Scientist: A methionine lies in the middle of a largely helical site on this ATP-cone domain-containing protein, with aromatic and acidic residues around it, and a minibinder of 87 residues is designed to cover it.

The target sequence is: MPGRAAAERIRKAIALVNEVADGAGDEEITPTEIAEAIRDCLELKEIEQGSNVRKYLGEALDAVSDGMPADFVAMTLYAALGALGESRPEL

The starting binder is: MREEEAERILEAAYREYARAVRRLRRELGLDVSEEDLEFRRGRREIIIRGAEKLLDPLGELGFSPREIFLRFSALVKRRAREERRRR

This is the structural model for those sequences.
């Protein structure tokens, strides 16, 4: 219930990272685009300061800046989503 | 010493990874190419979710998320190479 907008934004960031991790794309998704998607998540005021959600989002952003593998970035974003109490997105 | 406990946790996670990959091959066909898109996606998801499950137990032992990911990824690669060479 709380964090529905946050879950949506985190899932969008995951989708971008998964496109990079798949390595299949003709699209060039840049680290800047991924970082922007993560920052959009951090801008939501409904994510409490000091929460595990904010902790994992910060780690994901740092990982992008440090050039960590896409799979690690995805892991941290899934951890952030799990901290919200959300499971996999359903279509 | 928490290093021995960390090794036990990592080894258990590797066994779960190996089981999941074997199941994935049965579902996709035993001859599926390692370059196959569905196989690559499935294996990547198994690694990512496997590493995510380690965050709490290894984090409680003092390991950072980066250390956890790197250790698990390295273990997976090393064990897969060893199994191909042994039988």

Colleague: That is the target's M75. Every structure and effect we discuss is a computational prediction, assessed where the two proteins meet, and none is measured. Each step makes substitutions in the template, meaning the best binder so far.

Scientist: The first step is R66M. In the binder's third helix, R66 forms a salt bridge with the target's D66 and rests against M68 and F72. What does methionine do there?

Colleague: It is predicted to weaken binding sharply. Methionine still meets the target's M68 and F72, but it has no charge to offer D66. That suggests the salt bridge is a major part of what arginine contributes.

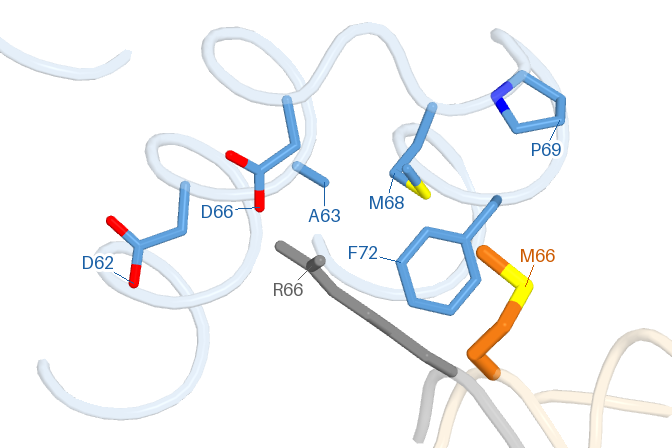
R66M near the target's D66, M68 and F72, with the old side chain gray, the new one orange and target residues blue. In every panel, a dashed line is a polar contact in that particular model; only those that persist from model to model count as bonds in the text.

Scientist: What about R44H? In the second helix, R44 lies against the target's A21 and D71 and pairs its charge with D22 and D71.

Colleague: That variant is far less likely to bind, by the model, and has no reliable placement on the target. Histidine is shorter and mostly neutral, so it probably cannot bridge those carboxylates.

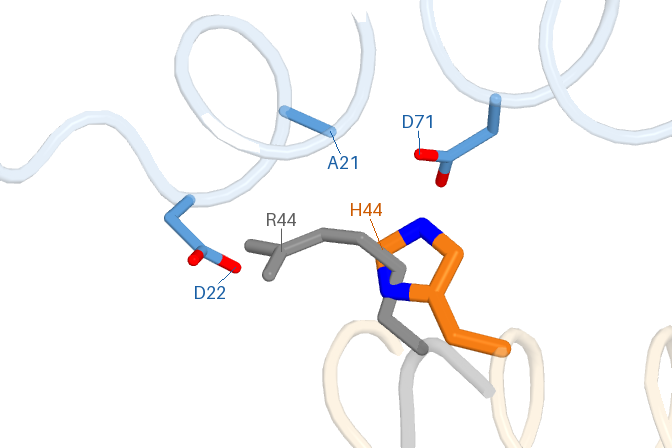
R44H overlaid on the template's pose, beside the target's A21, D22 and D71.

Scientist: Take R66P/F69A. R66 has its bridge to the target's D66, while the binder's F69 sits against D71, F72 and M75.

Colleague: The calculation strongly disfavors the pair, and no clear complex emerges. Proline removes the charge and may distort the helix, while alanine gives up a broad nonpolar surface. Either could be responsible.

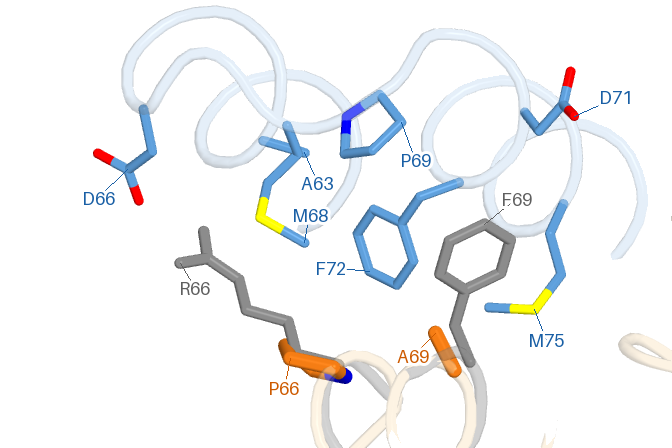
R66P/F69A overlaid on the template's pose, with the target's D66, M68, D71, F72 and M75.

Scientist: How does R40K/R41Y fare? Both are in the second helix, where R40 has no lasting contact and R41 makes a salt bridge with the target's D22.

Colleague: It is predicted to bind much worse, with an uncertain arrangement. Lysine keeps the charge and tyrosine loses it, so position 41 is the natural suspect, but the two are not separated.

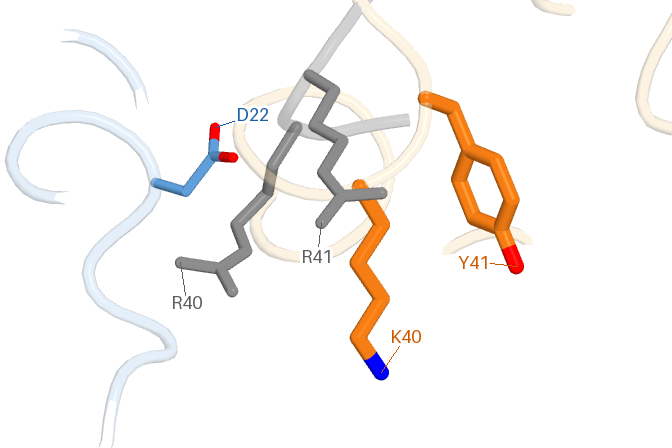
R40K/R41Y overlaid on the template's pose, near the target's D22.

Scientist: And R41E/P65Y? That replaces the same partner of the target's D22, along with a proline in the third helix that touches F72.

Colleague: Binding is predicted to weaken greatly, and the model cannot place the binder with confidence. Glutamate could repel the target's D22, and tyrosine could crowd the space by F72.

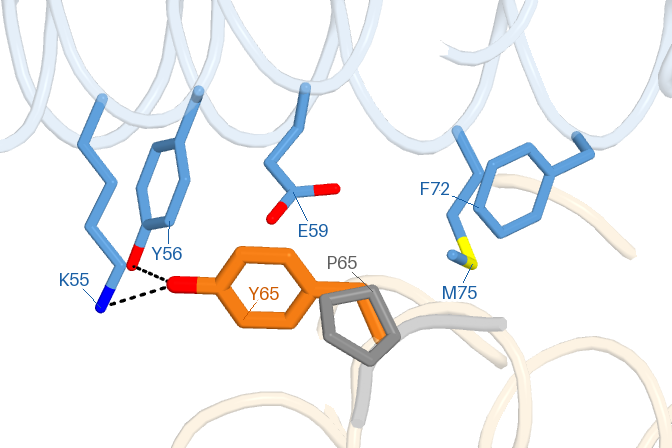
P65Y beside the target's Y56, E59, F72 and M75.

Scientist: Consider R44Y/F69Y. R44 pairs with the target's D22 and D71, and F69 covers D71, F72 and M75.

Colleague: This is heavily disfavored by the calculation, with no dependable binding mode. Position 44 loses its charge, as it does with histidine. The added hydroxyl at 69 might also be costly to bury, though this pair cannot establish that.

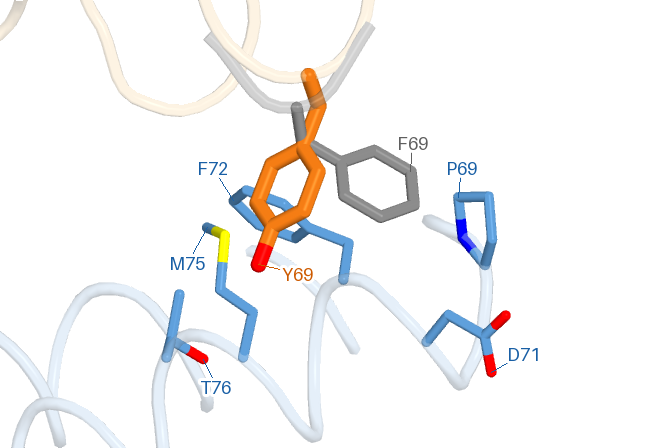
F69Y overlaid on the template's pose, among the target's P69, D71, F72 and M75.

Scientist: What happens with P65Q alone, where the proline rests on the target's F72?

Colleague: By the model, the binder becomes far less likely to bind, and its position is unresolved. Proline's compact ring may both fit against F72 and set the start of the third helix. Glutamine would do neither, and nor would the earlier tyrosine.

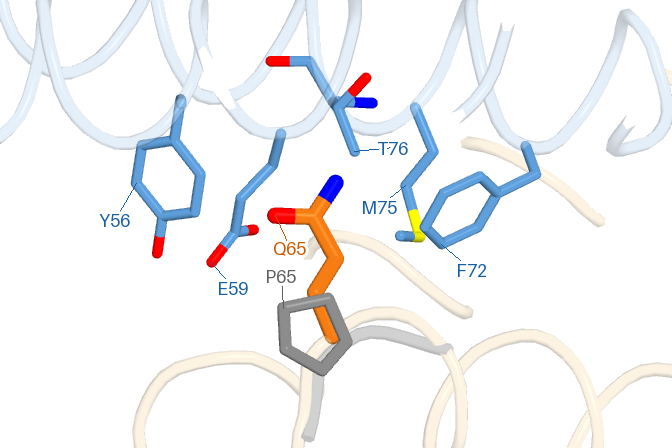
P65Q overlaid on the template's pose, near the target's Y56, E59 and F72.

Scientist: Next is L37P, early in the second helix. The leucine makes no consistent contact with the target.

Colleague: It is predicted to bind better, so L37P enters the template. Proline makes no steady contact either, but the interface shifts. The binder's E45 and I48 reach the target's L91, and E52 gains a salt bridge with R88. Meanwhile the binder's R41 leaves D22, and R49 leaves Y78. Proline may adjust how the helix begins and sits on the target. The bridge from R41 appears dispensable, at least in this arrangement.

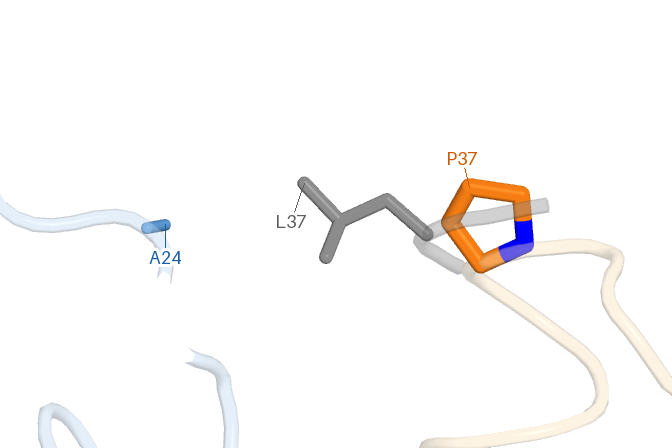
L37P with the target's A24.

Scientist: Then what of E45M? That glutamate in the second helix now touches the target's L91.

Colleague: Predicted binding is essentially unchanged, and the template stays. Methionine lies against the target's Y78 instead. The binder's R41 touches D22 again and E52 meets A79, but I48 loses L91 and E52 loses its bridge to R88. The gains and losses plausibly cancel.

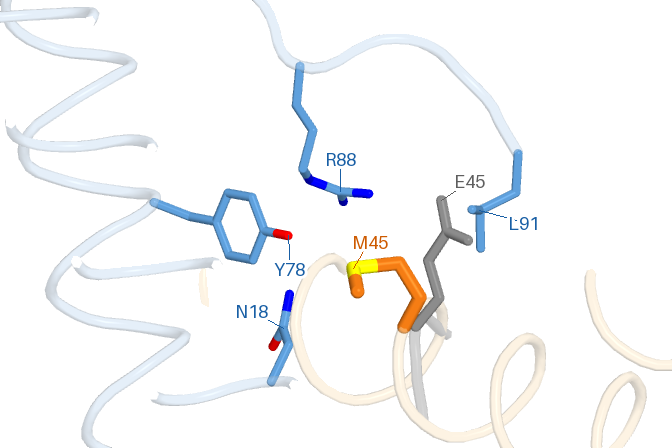
E45M near the target's Y78, R88 and L91.

Scientist: How about R49Y/L55W, both in the second helix? R49 sits against the target's R88, positive beside positive, and L55 contacts Y56 and M75.

Colleague: The pair is predicted to bind far worse, and no trustworthy pose results. Removing a like charge ought to help, so I suspect tryptophan is too bulky for the leucine's place. Still, the tyrosine could contribute.

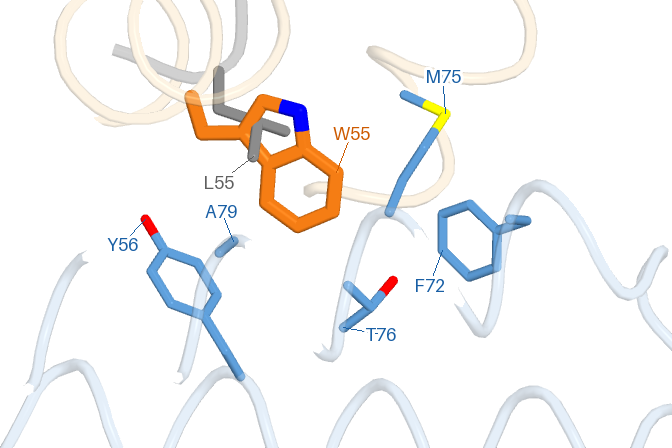
L55W among the target's Y56, F72, M75 and A79.

Scientist: What does A51I do? That alanine, on the same helix, lies directly against the target's M75.

Colleague: It makes binding much less likely, by the model, leaving the complex ill defined. There is probably room for little more than a methyl group here, so a branched side chain would hold the helix away from M75.

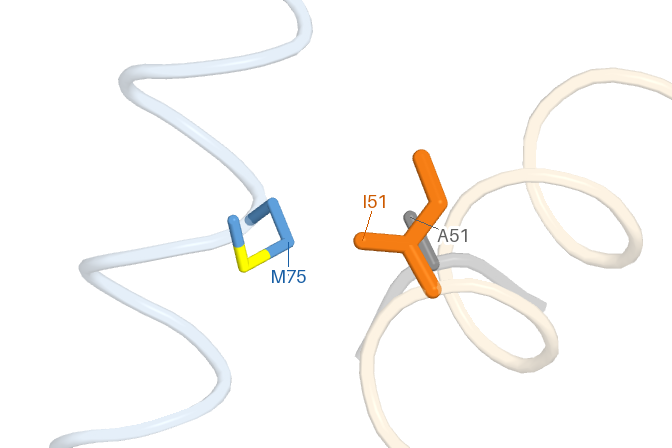
A51I beside the target's M75.

Scientist: Now E45G/I47F, also in the second helix. E45 touches the target's L91, and I47 has no regular partner on the target.

Colleague: The calculation favors this pair, and both substitutions join L37P in the template. The binder's G45 only grazes L91, F47 only brushes D71, and E52 gains contact with A79. Such light contacts do not really explain the improvement, and neither substitution can claim it alone.

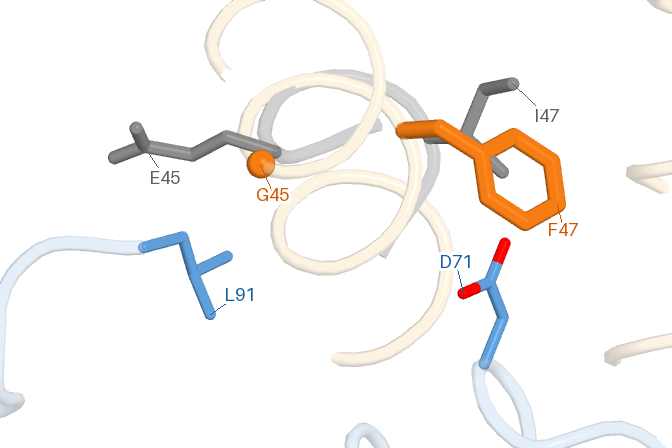
E45G/I47F with the target's D71 and L91.

Scientist: From there, what about F47L/L55Q? F47 just skims the target's D71, while L55 lies against Y56 and M75.

Colleague: That is predicted to weaken binding. Leucine at 47 skims D71 as before, but glutamine loses Y56 and hardly reaches M75. The binder's A51 also loses M75, and E52 moves from Y78 and A79 onto M75. New contacts, a hydrogen bond from R40 to the target's D22 backbone and the binder's L70 against M68, apparently do not compensate. Together with the tryptophan variant, this suggests that 55 suits a medium nonpolar side chain, though neither changes it alone.

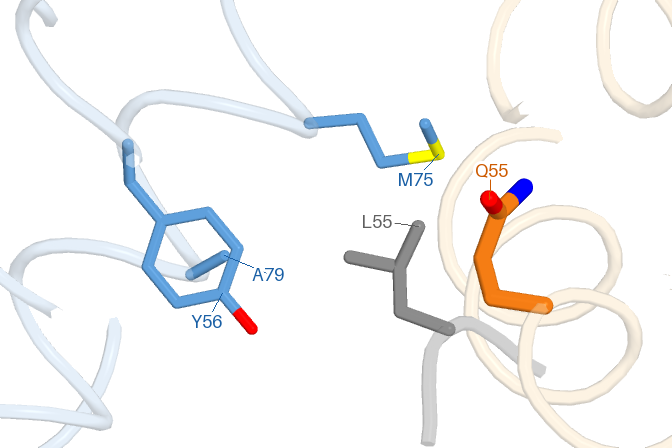
L55Q near the target's Y56, M75 and A79.

Scientist: And R44Y by itself? In this template, R44 hydrogen bonds to the target's N18, lies along A21 and forms a salt bridge with D71.

Colleague: It is predicted to bind much worse, without a settled pose. Here tyrosine at 44 is enough for a large loss, so the earlier pair says little about F69Y. All the replacements at 44 point to a need for arginine's reach and positive charge.

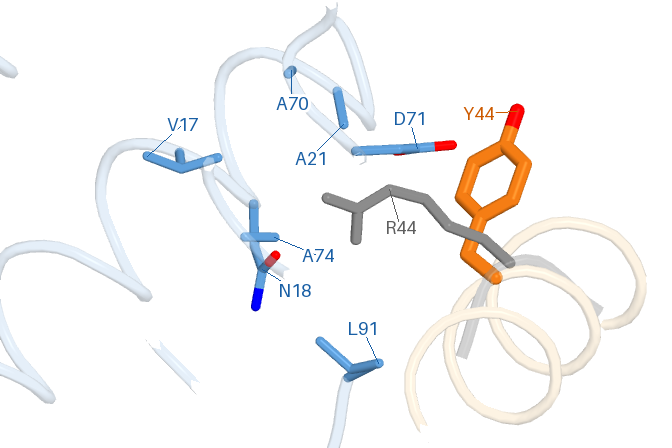
R44Y overlaid on the template's pose, with the target's N18, A21 and D71.

Scientist: What about E27A, in the first helix? The glutamate has no stable contact with the target.

Colleague: The calculation shows no real preference, so the template keeps E27. Alanine makes no contact either and suits a helix well, which probably explains the tolerance.

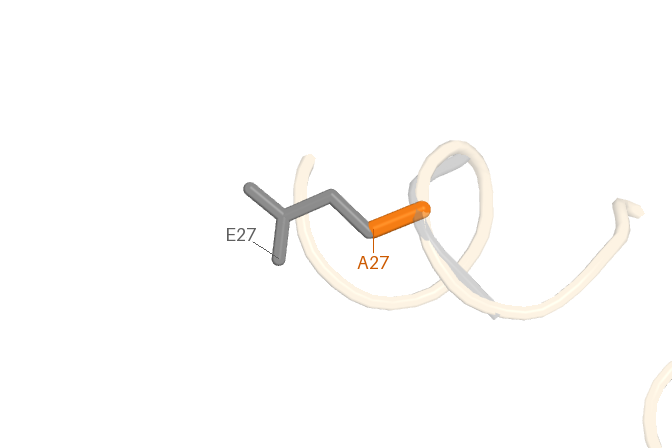
E27A, with no target residue close enough to be drawn.

Scientist: Take I48R/F69V. The binder's I48 nestles among the target's D71, A74, M75, Y78 and L91, and F69 contacts P69, D71, F72 and M75.

Colleague: By the model, this variant is far less likely to bind, and its placement is unreliable. Arginine brings a long, charged side chain into a mostly nonpolar patch, and valine covers much less than phenylalanine. Both could hurt, in unknown proportions.

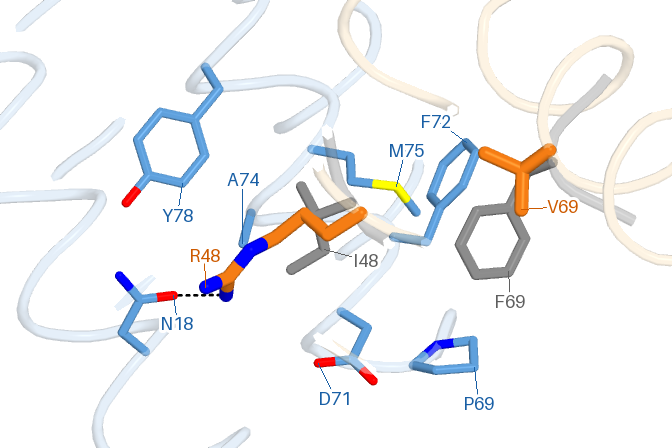
I48R/F69V among the target's P69, D71, F72, A74, M75 and Y78.

Scientist: And I48V/E52H? I48 fills that same patch, while E52 lies against the target's Y78 and A79 and forms a salt bridge with R88.

Colleague: The calculation strongly disfavors it. Valine keeps the other contacts but loses the target's L91, and histidine keeps Y78 and A79 but loses R88. The binder's R44 regains its bridge to D22, and R49 no longer sits close to R88, yet these seem insufficient. A weaker hold on the target's R88 and L91 may contribute, but E45M loses similar contacts harmlessly, so the contacts do not fully explain the drop.

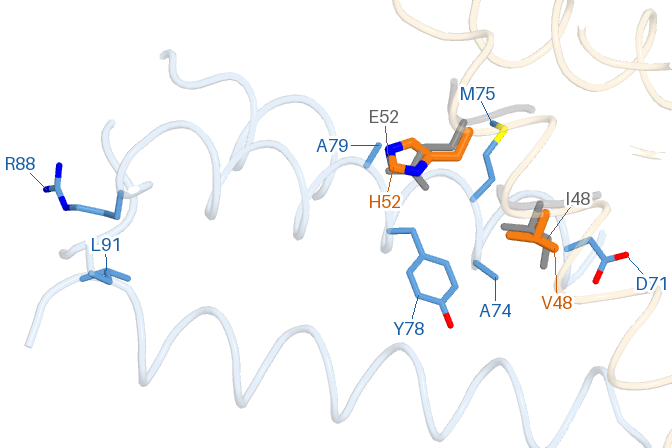
I48V/E52H with the target's M75, Y78, A79, R88 and L91.

Scientist: Which design comes out best overall?

Colleague: The one carrying L37P/E45G/I47F. It is predicted to bind far better than the start, with a confidently modelled interface.

Its sequence is: MREEEAERILEAAYREYARAVRRLRRELGLDVSEEDPEFRRGRRGIFIRGAEKLLDPLGELGFSPREIFLRFSALVKRRAREERRRR

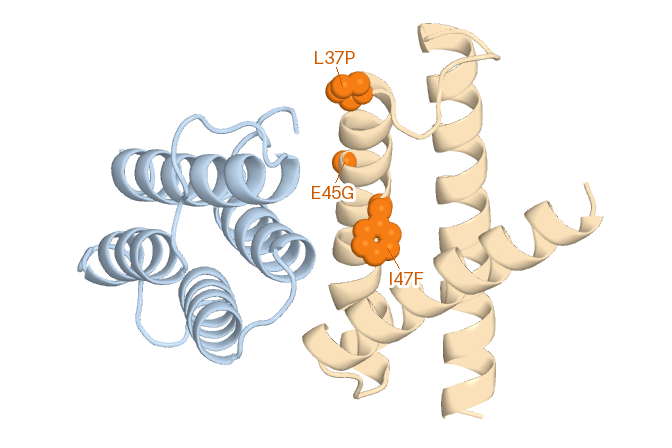
The final complex, with the target pale blue, the binder pale orange and the side chains that differ from the start as orange spheres.

Scientist: So what does this target want from a binder?

Colleague: The predictions favor a nonpolar cover over the target's M75 and its neighbors, built from the binder's I48, a small A51, a medium-sized L55 and an aromatic F69, with a compact P65 against the target's F72. Positions 51 and 65 have support from single substitutions, while 48, 55 and 69 are judged only from pairs.

Around that cover, they favor arginine at 44 for the target's D71 and N18, arginine at 66 for D66 and, less certainly, glutamate at 52 for R88. Gains come from positions with little direct contact, namely proline at 37 and glycine at 45 together with phenylalanine at 47. On this evidence, avoid removing the charges at 44 and 66, enlarging 51 or replacing the proline at 65, and be wary of shrinking the nonpolar side chains around the target's M75 or making them polar.